The target is a bacterial PTS EIIB type-2 domain-containing protein.

Target sequence: MKDKVNILLVCGYGVGSSLLLKMTAEKQMVKYGINAEMKHTSAGEASGFSDWADIIAVNSKLADIVNEREFPGKHIIKIMNIMNGDEVGSAINNVVQEYYKDAIKR

Starting minibinder sequence: SRGDEREAIALSRRLMRAVDEERPEEITQRKIRRLIPLLKRLATGSRAEYLQAVINDLEMYAREGPITPKILMNGLWVLAEAVISILQQ

The two are predicted to dock like this:
């Protein structure tokens, strides 16, 4: 039913690294034809976005800081290398293909 | 320059190694402050936006005290890996 996914990009204690992850993801959404809205945040502020987010992409070194209980019913993706477009893009696309098919542009 | 790129990568690898080996005493403000101007000189062209995001976070680390909590060390590791990824593309 949703034709747009809300993606939260989480990385690092500051916001610069989460911005890098967001920039990587934005290029990949164009490549996969995914209609997405994206916000980036630090790990410490991520829980404030739990109502808005459908998908949380987080760096795997910081994944333990994202408490899954704060994101009930949300899809959490762990990213090893935030600059790796193939990893980021395929991980998001796998979730969208299974749960958010209406967000894929035709 | 090629020299600036090699030094930035080498510093980044040293920081990552210090984090991996849990040696916070090797993660010094001096190393971070040495890395920042290298990245500022390299932040040109298509790399500028990417390196500036790294620089902004590194400047936060450079202003504060010891980087000993594991969350801060892991955050620094991620930034250092990003430097290498950006410069080796």

Every structure and outcome here is a computer prediction, and none has been measured in the laboratory.

## Candidate 1

Binder Ala82 and Ile86, on helix 4, both rest against target Met83. True or false: A82G+I86V is predicted to cost the binder some of its binding.

True, and the predicted loss is large, so the starting design remains the baseline. The model cannot place the binder reliably. Both edits remove carbon beside the methionine, and glycine may also loosen the helix.

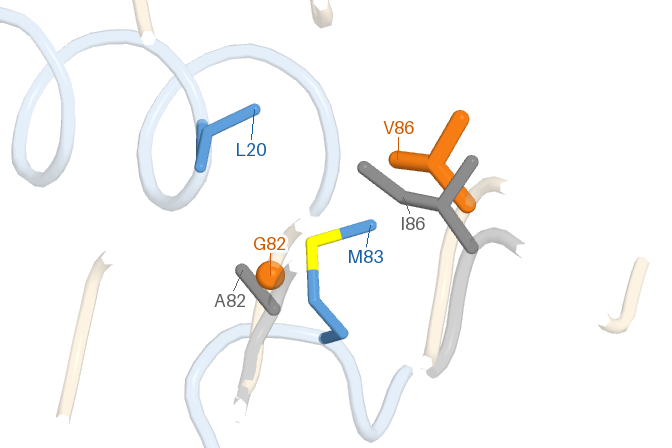
A82G+I86V near target Leu20 and Met83, with old side chains gray, new ones orange and target residues blue. Dashes in these pictures mark polar contacts in a single prediction; the discussion ignores those that don't recur across predictions.

## Candidate 2

Binder Asp57 hydrogen-bonds to the backbone of target Val15, Gly16 and Ser17, while binder Leu79 touches Ser17. Assess whether D57N+L79Q damages modelled binding.

It does; predicted binding suffers badly, and no dependable pose emerges. Backbone NH groups often welcome a negative charge, which asparagine lacks, though burying a polar glutamine could also be responsible.

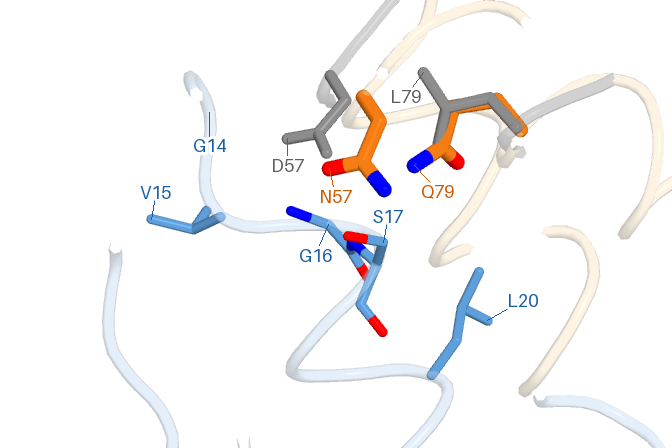
D57N+L79Q beside target Gly14 to Ser17 and Leu20.

## Candidate 3

Binder Ala53, on helix 3, meets target Gly16 and Leu20, and binder Leu72 meets target Tyr13. Could A53S+L72Y weaken the predicted interaction?

Yes, it likely weakens it. Both new residues keep the same partners, so the contacts offer no explanation. Serine's hydroxyl may be a poor neighbor for the greasy leucine.

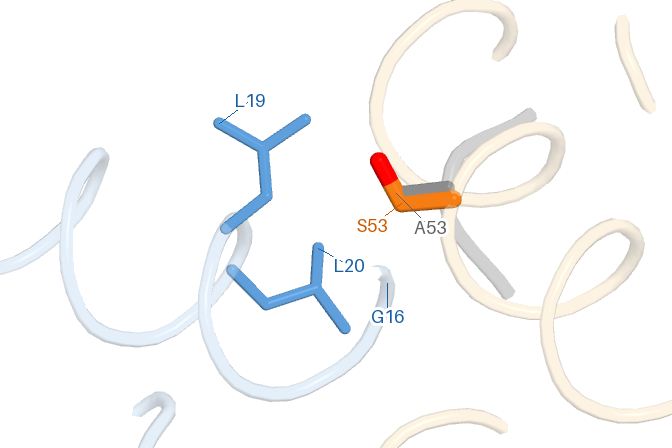
A53S with target Gly16, Leu19 and Leu20.

## Candidate 4

Binder Ala53 sits against target Gly16 and Leu20, and binder Ile71 against target Tyr13 and Ile65. Classify the predicted effect of A53L+I71L on binding as increased, decreased or unchanged.

Essentially unchanged, so the baseline stays. Binder Leu53 trades target Gly16 for Leu19, and binder Leu71 keeps only target Ile65. Gains and losses may cancel.

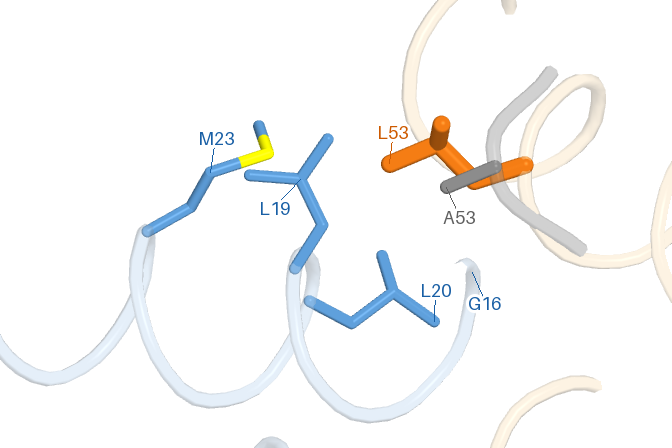
A53L with target Gly16, Leu19, Leu20 and Met23.

## Candidate 5

Binder Ile71 touches target Tyr13 and Ile65, while binder Val78 nestles among target Cys11, Asn59, Lys61 and Ile82. True or false: I71L+V78K is expected to cost binding.

True; predicted binding falls sharply, and the binder's placement becomes uncertain. I71L was tolerated in candidate 4, so suspicion falls on the long, charged lysine, pushed into a tight site beside target Lys61.

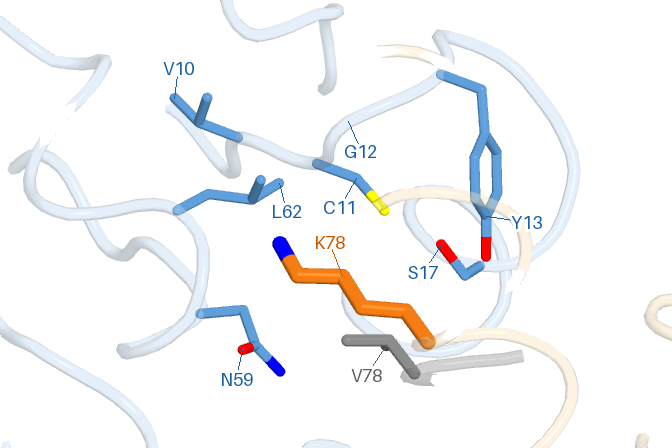
V78K among target Cys11, Gly12, Tyr13, Asn59 and Leu62.

## Candidate 6

Binder Ala53 contacts target Gly16 and Leu20, and binder Asn74 hydrogen-bonds to the backbone of target Lys61. Assess whether A53I+N74D damages predicted binding.

It doesn't; predicted binding improves, and this becomes the baseline. Binder Ile53 spans target Gly16, Leu19, Leu20 and Met23. Binder Asp74 loses the hydrogen bond but lies against target Lys61 and Leu62. Fuller hydrophobic packing and an acid near the lysine could each help.

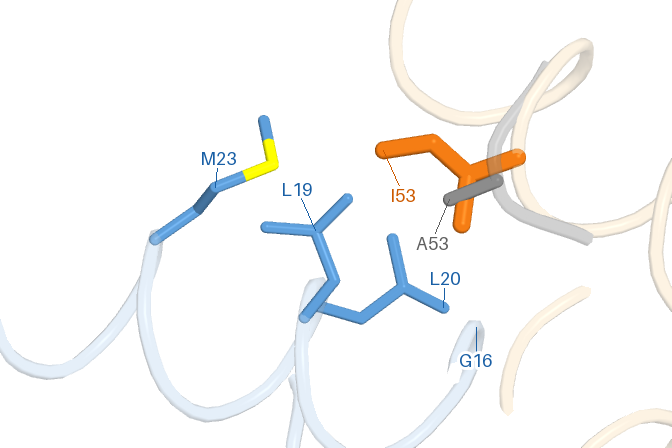
A53I facing target Gly16, Leu19, Leu20 and Met23.

## Candidate 7

Binder Asp57 now touches target Gly14 and bonds only to the Gly16 backbone, while binder Glu81 grazes target Met80 and Asn81. Could D57E+E81Q weaken the modelled interaction?

Unlikely; it should strengthen it, and both edits join the baseline. Binder Glu57 bonds to the backbone of target Val15 as well as Gly16, perhaps through its longer reach. Binder Gln81 touches target Asn81 and bonds to the Met80 backbone, as an amide can donate hydrogen bonds.

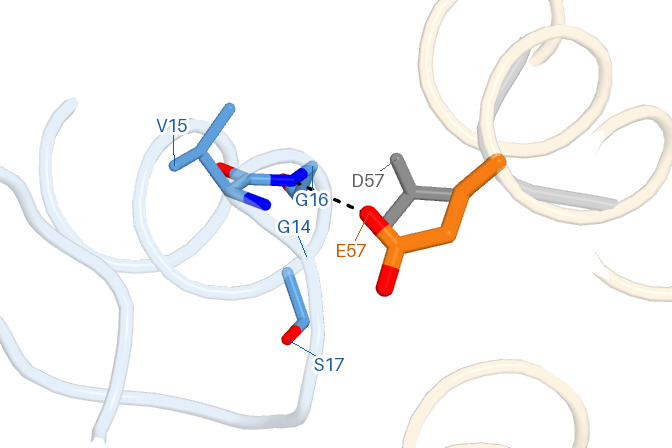
D57E at target Gly14, Val15, Gly16 and Ser17.

## Candidate 8

Binder Ile53 covers target Gly16, Leu19, Leu20 and Met23, and binder Glu57 bonds to the target's Val15 and Gly16 backbone. Classify the predicted effect of I53L+E57D on binding: increased, decreased or unchanged?

Decreased. Binder Leu53 retains only target Leu19 and Leu20, while binder Asp57 bonds to Gly16 and Ser17. Isoleucine's shape probably fills this patch better, although the shorter acid may share the blame.

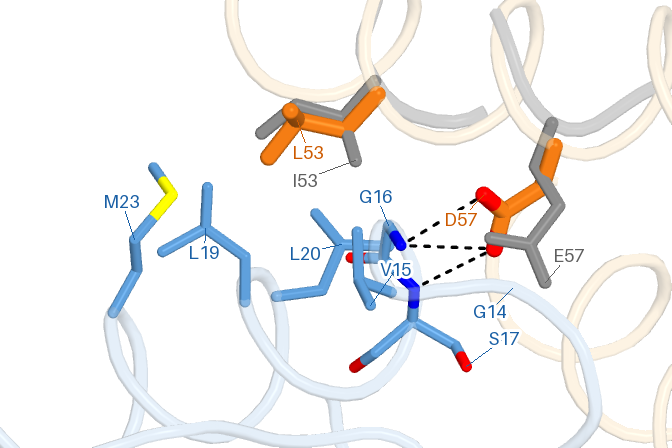
I53L+E57D along target Gly14 to Ser17, Leu19, Leu20 and Met23.

## Candidate 9

Binder Val54 and Gly75 only brush target Leu20 and Leu62, respectively. True or false: V54T+G75S is predicted to cost binding.

False; it gains predicted binding and becomes the baseline. Binder Thr54 remains peripheral, but binder Ser75 hydrogen-bonds to the backbone of target Tyr13. That bond is a plausible source of the gain, though neither edit is tested alone.

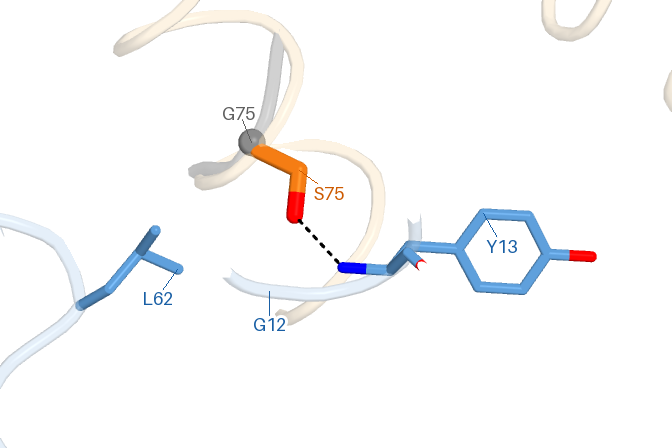
G75S near target Gly12, Tyr13 and Leu62.

## Candidate 10

Binder Val19, on helix 1, skims target Lys61, and binder Val78 now presses against target Asn59, Lys61 and Leu62. Assess whether V19D+V78S damages modelled binding.

It does; predicted binding suffers severely. Binder Asp19 finds no lasting partner, Ser78 hardly reaches the target, and the salt bridge from binder Asp20 to target Lys61 disappears. Serine is probably too small and polar to replace valine.

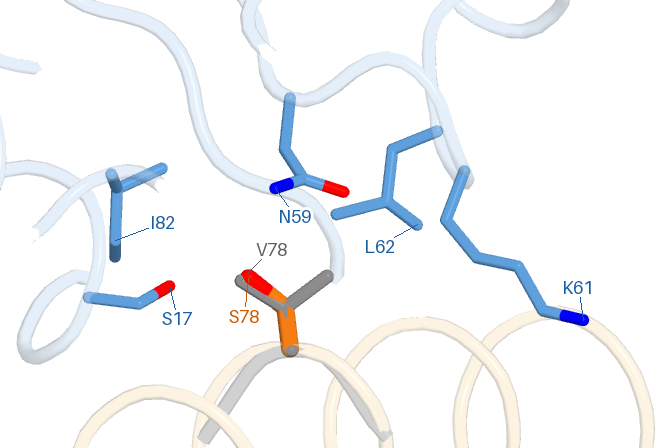
V78S with target Asn59, Lys61, Leu62 and Ile82.

## Candidate 11

Binder Tyr61 lightly touches target Tyr13 and Gly14, as binder Lys70 does target Asp64. Could Y61H+K70F weaken the predicted interaction?

Yes, it likely does. Binder His61 just grazes target Tyr13, and binder Phe70 makes no consistent contact. Such faint contacts explain little, though a favorable charge near target Asp64 may be lost.

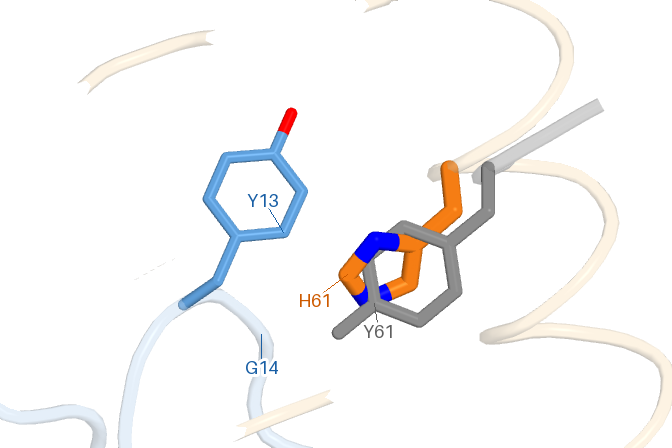
Y61H beside target Tyr13 and Gly14.

## Candidate 12

Binder Tyr50 lies on target Leu20, Met23 and Met83 and hydrogen-bonds to Lys27, while binder Trp77 leans on target Lys61. Classify predicted binding after Y50W+W77F as increased, decreased or unchanged.

About unchanged, and the baseline stands. Binder Trp50 touches all four target residues without the hydrogen bond, and binder Phe77 still meets target Lys61. Both sites seem to accept other aromatic rings.

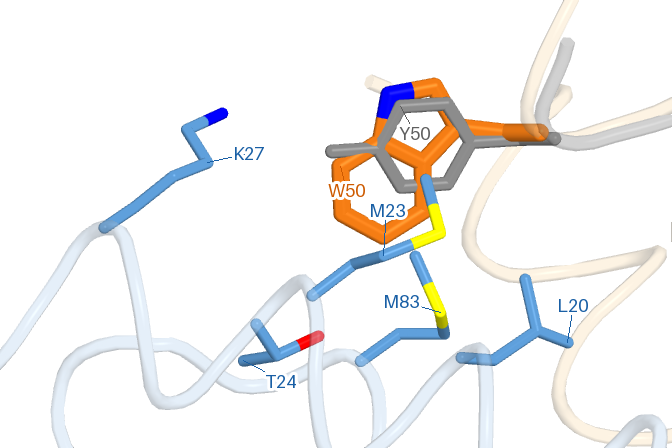
Y50W among target Leu20, Met23, Lys27 and Met83.

## Candidate 13

Binder Met60 rests on target Tyr13, and binder Ile86 on target Met83. True or false: M60R+I86R is expected to cost binding.

True, predicted binding drops. Binder Arg60 only skims target Tyr13 and Gly14, binder Arg86 stays on Met83, and binder Glu57 loses its bond to target Gly16. Charged side chains likely suit these hydrophobic partners poorly.

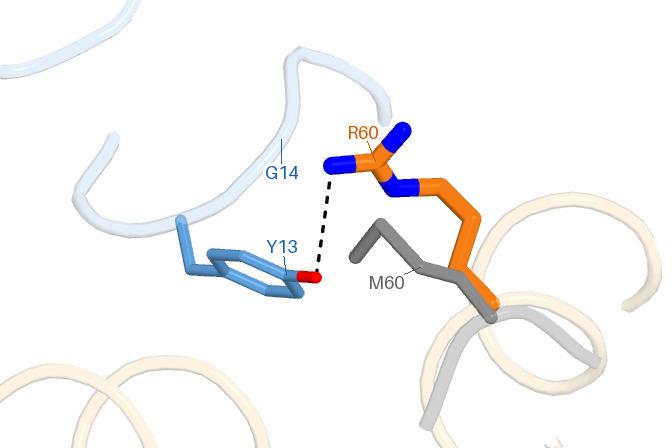
M60R near target Tyr13 and Gly14.

## Candidate 14

Binder Glu57 bonds to the backbone of target Gly16, and binder Val78 contacts target Asn59, Lys61 and Leu62. Assess whether E57D+V78F damages predicted binding.

It does; predicted binding suffers greatly. Binder Asp57 bonds to target Gly16 and Ser17, while binder Phe78 gains target Cys11 and Ile82 but loses Leu62. E57D accompanied a smaller decline in candidate 8, suggesting that the ring is too bulky despite its contacts.

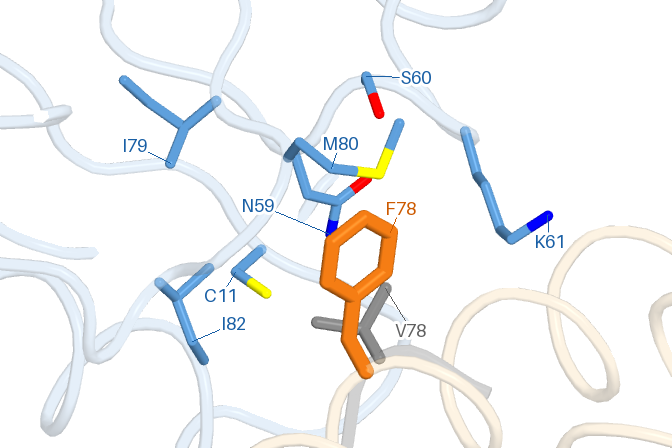
V78F among target Cys11, Asn59, Lys61 and Ile82.

## Candidate 15

Binder Asp20 forms a salt bridge with target Lys61, and binder Ile86 touches target Met83. Could D20Y+I86V weaken the modelled interaction?

Yes, a weaker interaction is expected. Binder Tyr20 touches and hydrogen-bonds to target Lys61, and binder Val86 still reaches Met83. Losing the charge pair, trimming the hydrophobic side chain, or both could account for it.

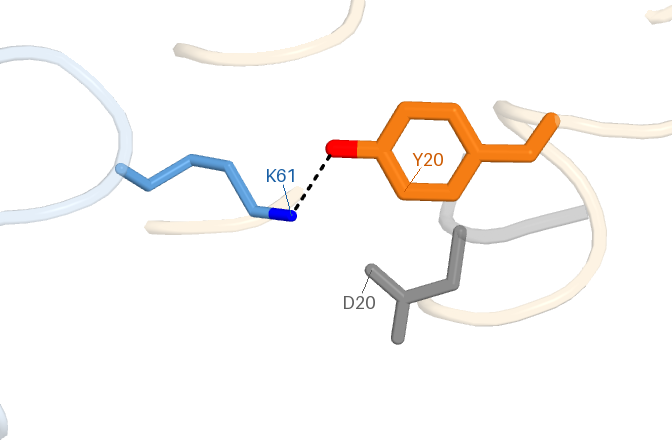
D20Y beside target Lys61, with the old binder overlaid on the new pose.

## Candidate 16

Binder Ser75 and Gln81 hydrogen-bond to the backbone of target Tyr13 and Met80, respectively. Classify the predicted effect of S75L+Q81T on binding: increased, decreased or unchanged?

Decreased, by a wide margin. Both bonds vanish. Binder Leu75 makes only glancing contacts around target Cys11 to Gly14, Ser17 and Leu62, and binder Thr81 has no stable partner. Leucine probably crowds a space that fits glycine or serine.

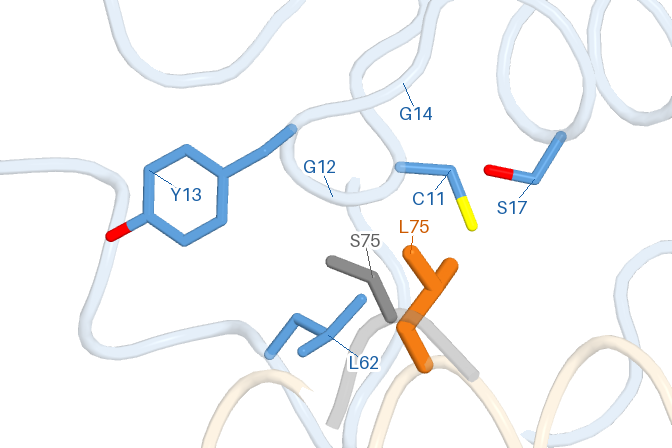
S75L near target Cys11 to Gly14, Ser17 and Leu62.

## Candidate 17

Binder Tyr50 contacts target Leu20, Met23, Lys27 and Met83, while binder Glu57 engages target Gly14 and Gly16. True or false: Y50L+E57K is predicted to cost binding.

True, some predicted binding is lost. Binder Leu50 keeps only the two methionines, and binder Lys57 shifts to target Tyr13, bonding to its backbone. Reduced hydrophobic coverage and the reversed charge may both contribute.

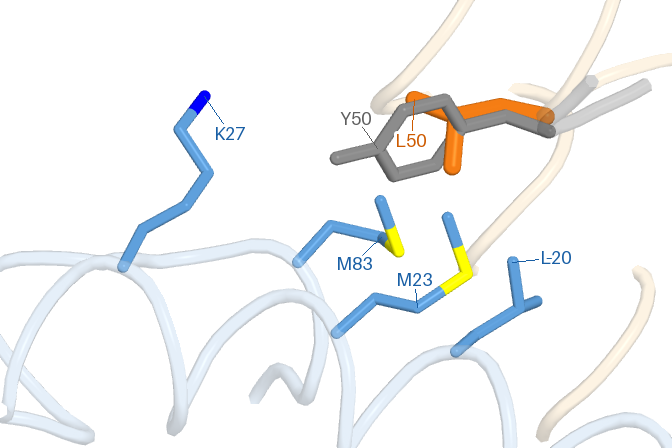
Y50L with target Leu20, Met23, Lys27 and Met83.

## Candidate 18

Binder Trp77 lies against target Lys61, while binder Gln81 touches target Asn81 and bonds to the Met80 backbone. Assess whether W77Y+Q81E damages modelled binding.

It doesn't; predicted binding is roughly stable, and the baseline is kept. Binder Tyr77 stays on target Lys61, while binder Glu81 loses the backbone bond. That bond appears dispensable, hinting that D57E mattered more in candidate 7.

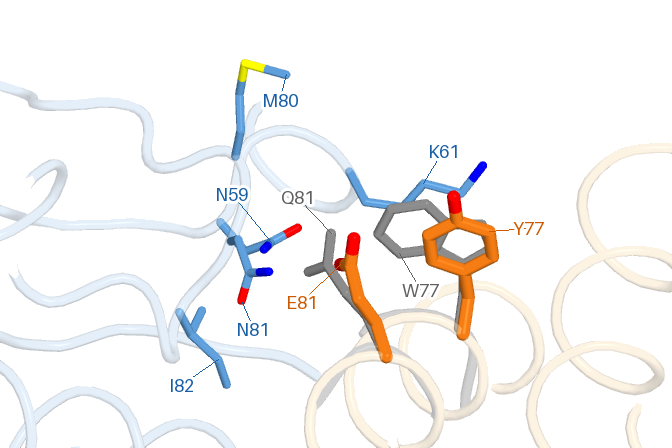
W77Y+Q81E near target Lys61, Met80 and Asn81.

## What the predictions favor

The best design is candidate 9, which carries A53I+V54T+D57E+N74D+G75S+E81Q. It has a confidently modelled interface and is predicted to bind far better than the starting design.

Final sequence: SRGDEREAIALSRRLMRAVDEERPEEITQRKIRRLIPLLKRLATGSRAEYLQITINELEMYAREGPITPKILMDSLWVLAQAVISILQQ

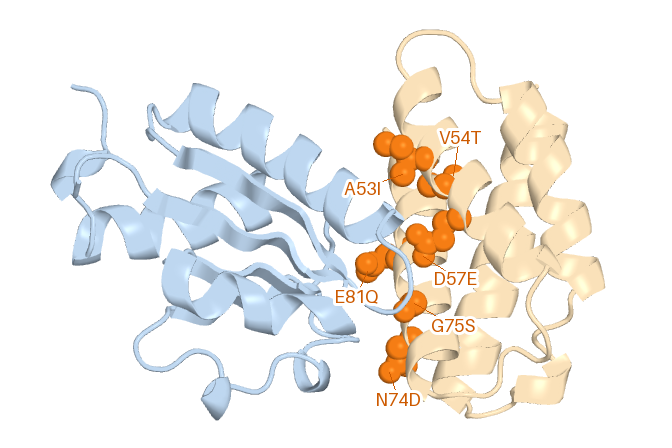
The final complex, with the target pale blue, the binder pale orange and side chains that differ from the start as orange spheres.

Because the edits come in pairs, individual preferences are inferences. On the target's hydrophobic patch of Leu19, Leu20, Met23 and Met83, the predictions favor an aromatic at binder position 50, isoleucine at 53, and keeping Ala82 and Ile86. Along target Tyr13 to Gly16, they favor glutamate at binder 57, methionine at 60 and a small hydrogen-bonding serine at 75. Around target Lys61, they favor acids at binder 20 and 74, an aromatic at 77 and a compact valine at 78. Binder 81 appears to accept glutamine or glutamate.

The changes to avoid in the binder are lysine, serine or phenylalanine at 78, bulk at 75, loss of the acid at 57, arginine at 60 and 86, and smaller side chains against target Met83.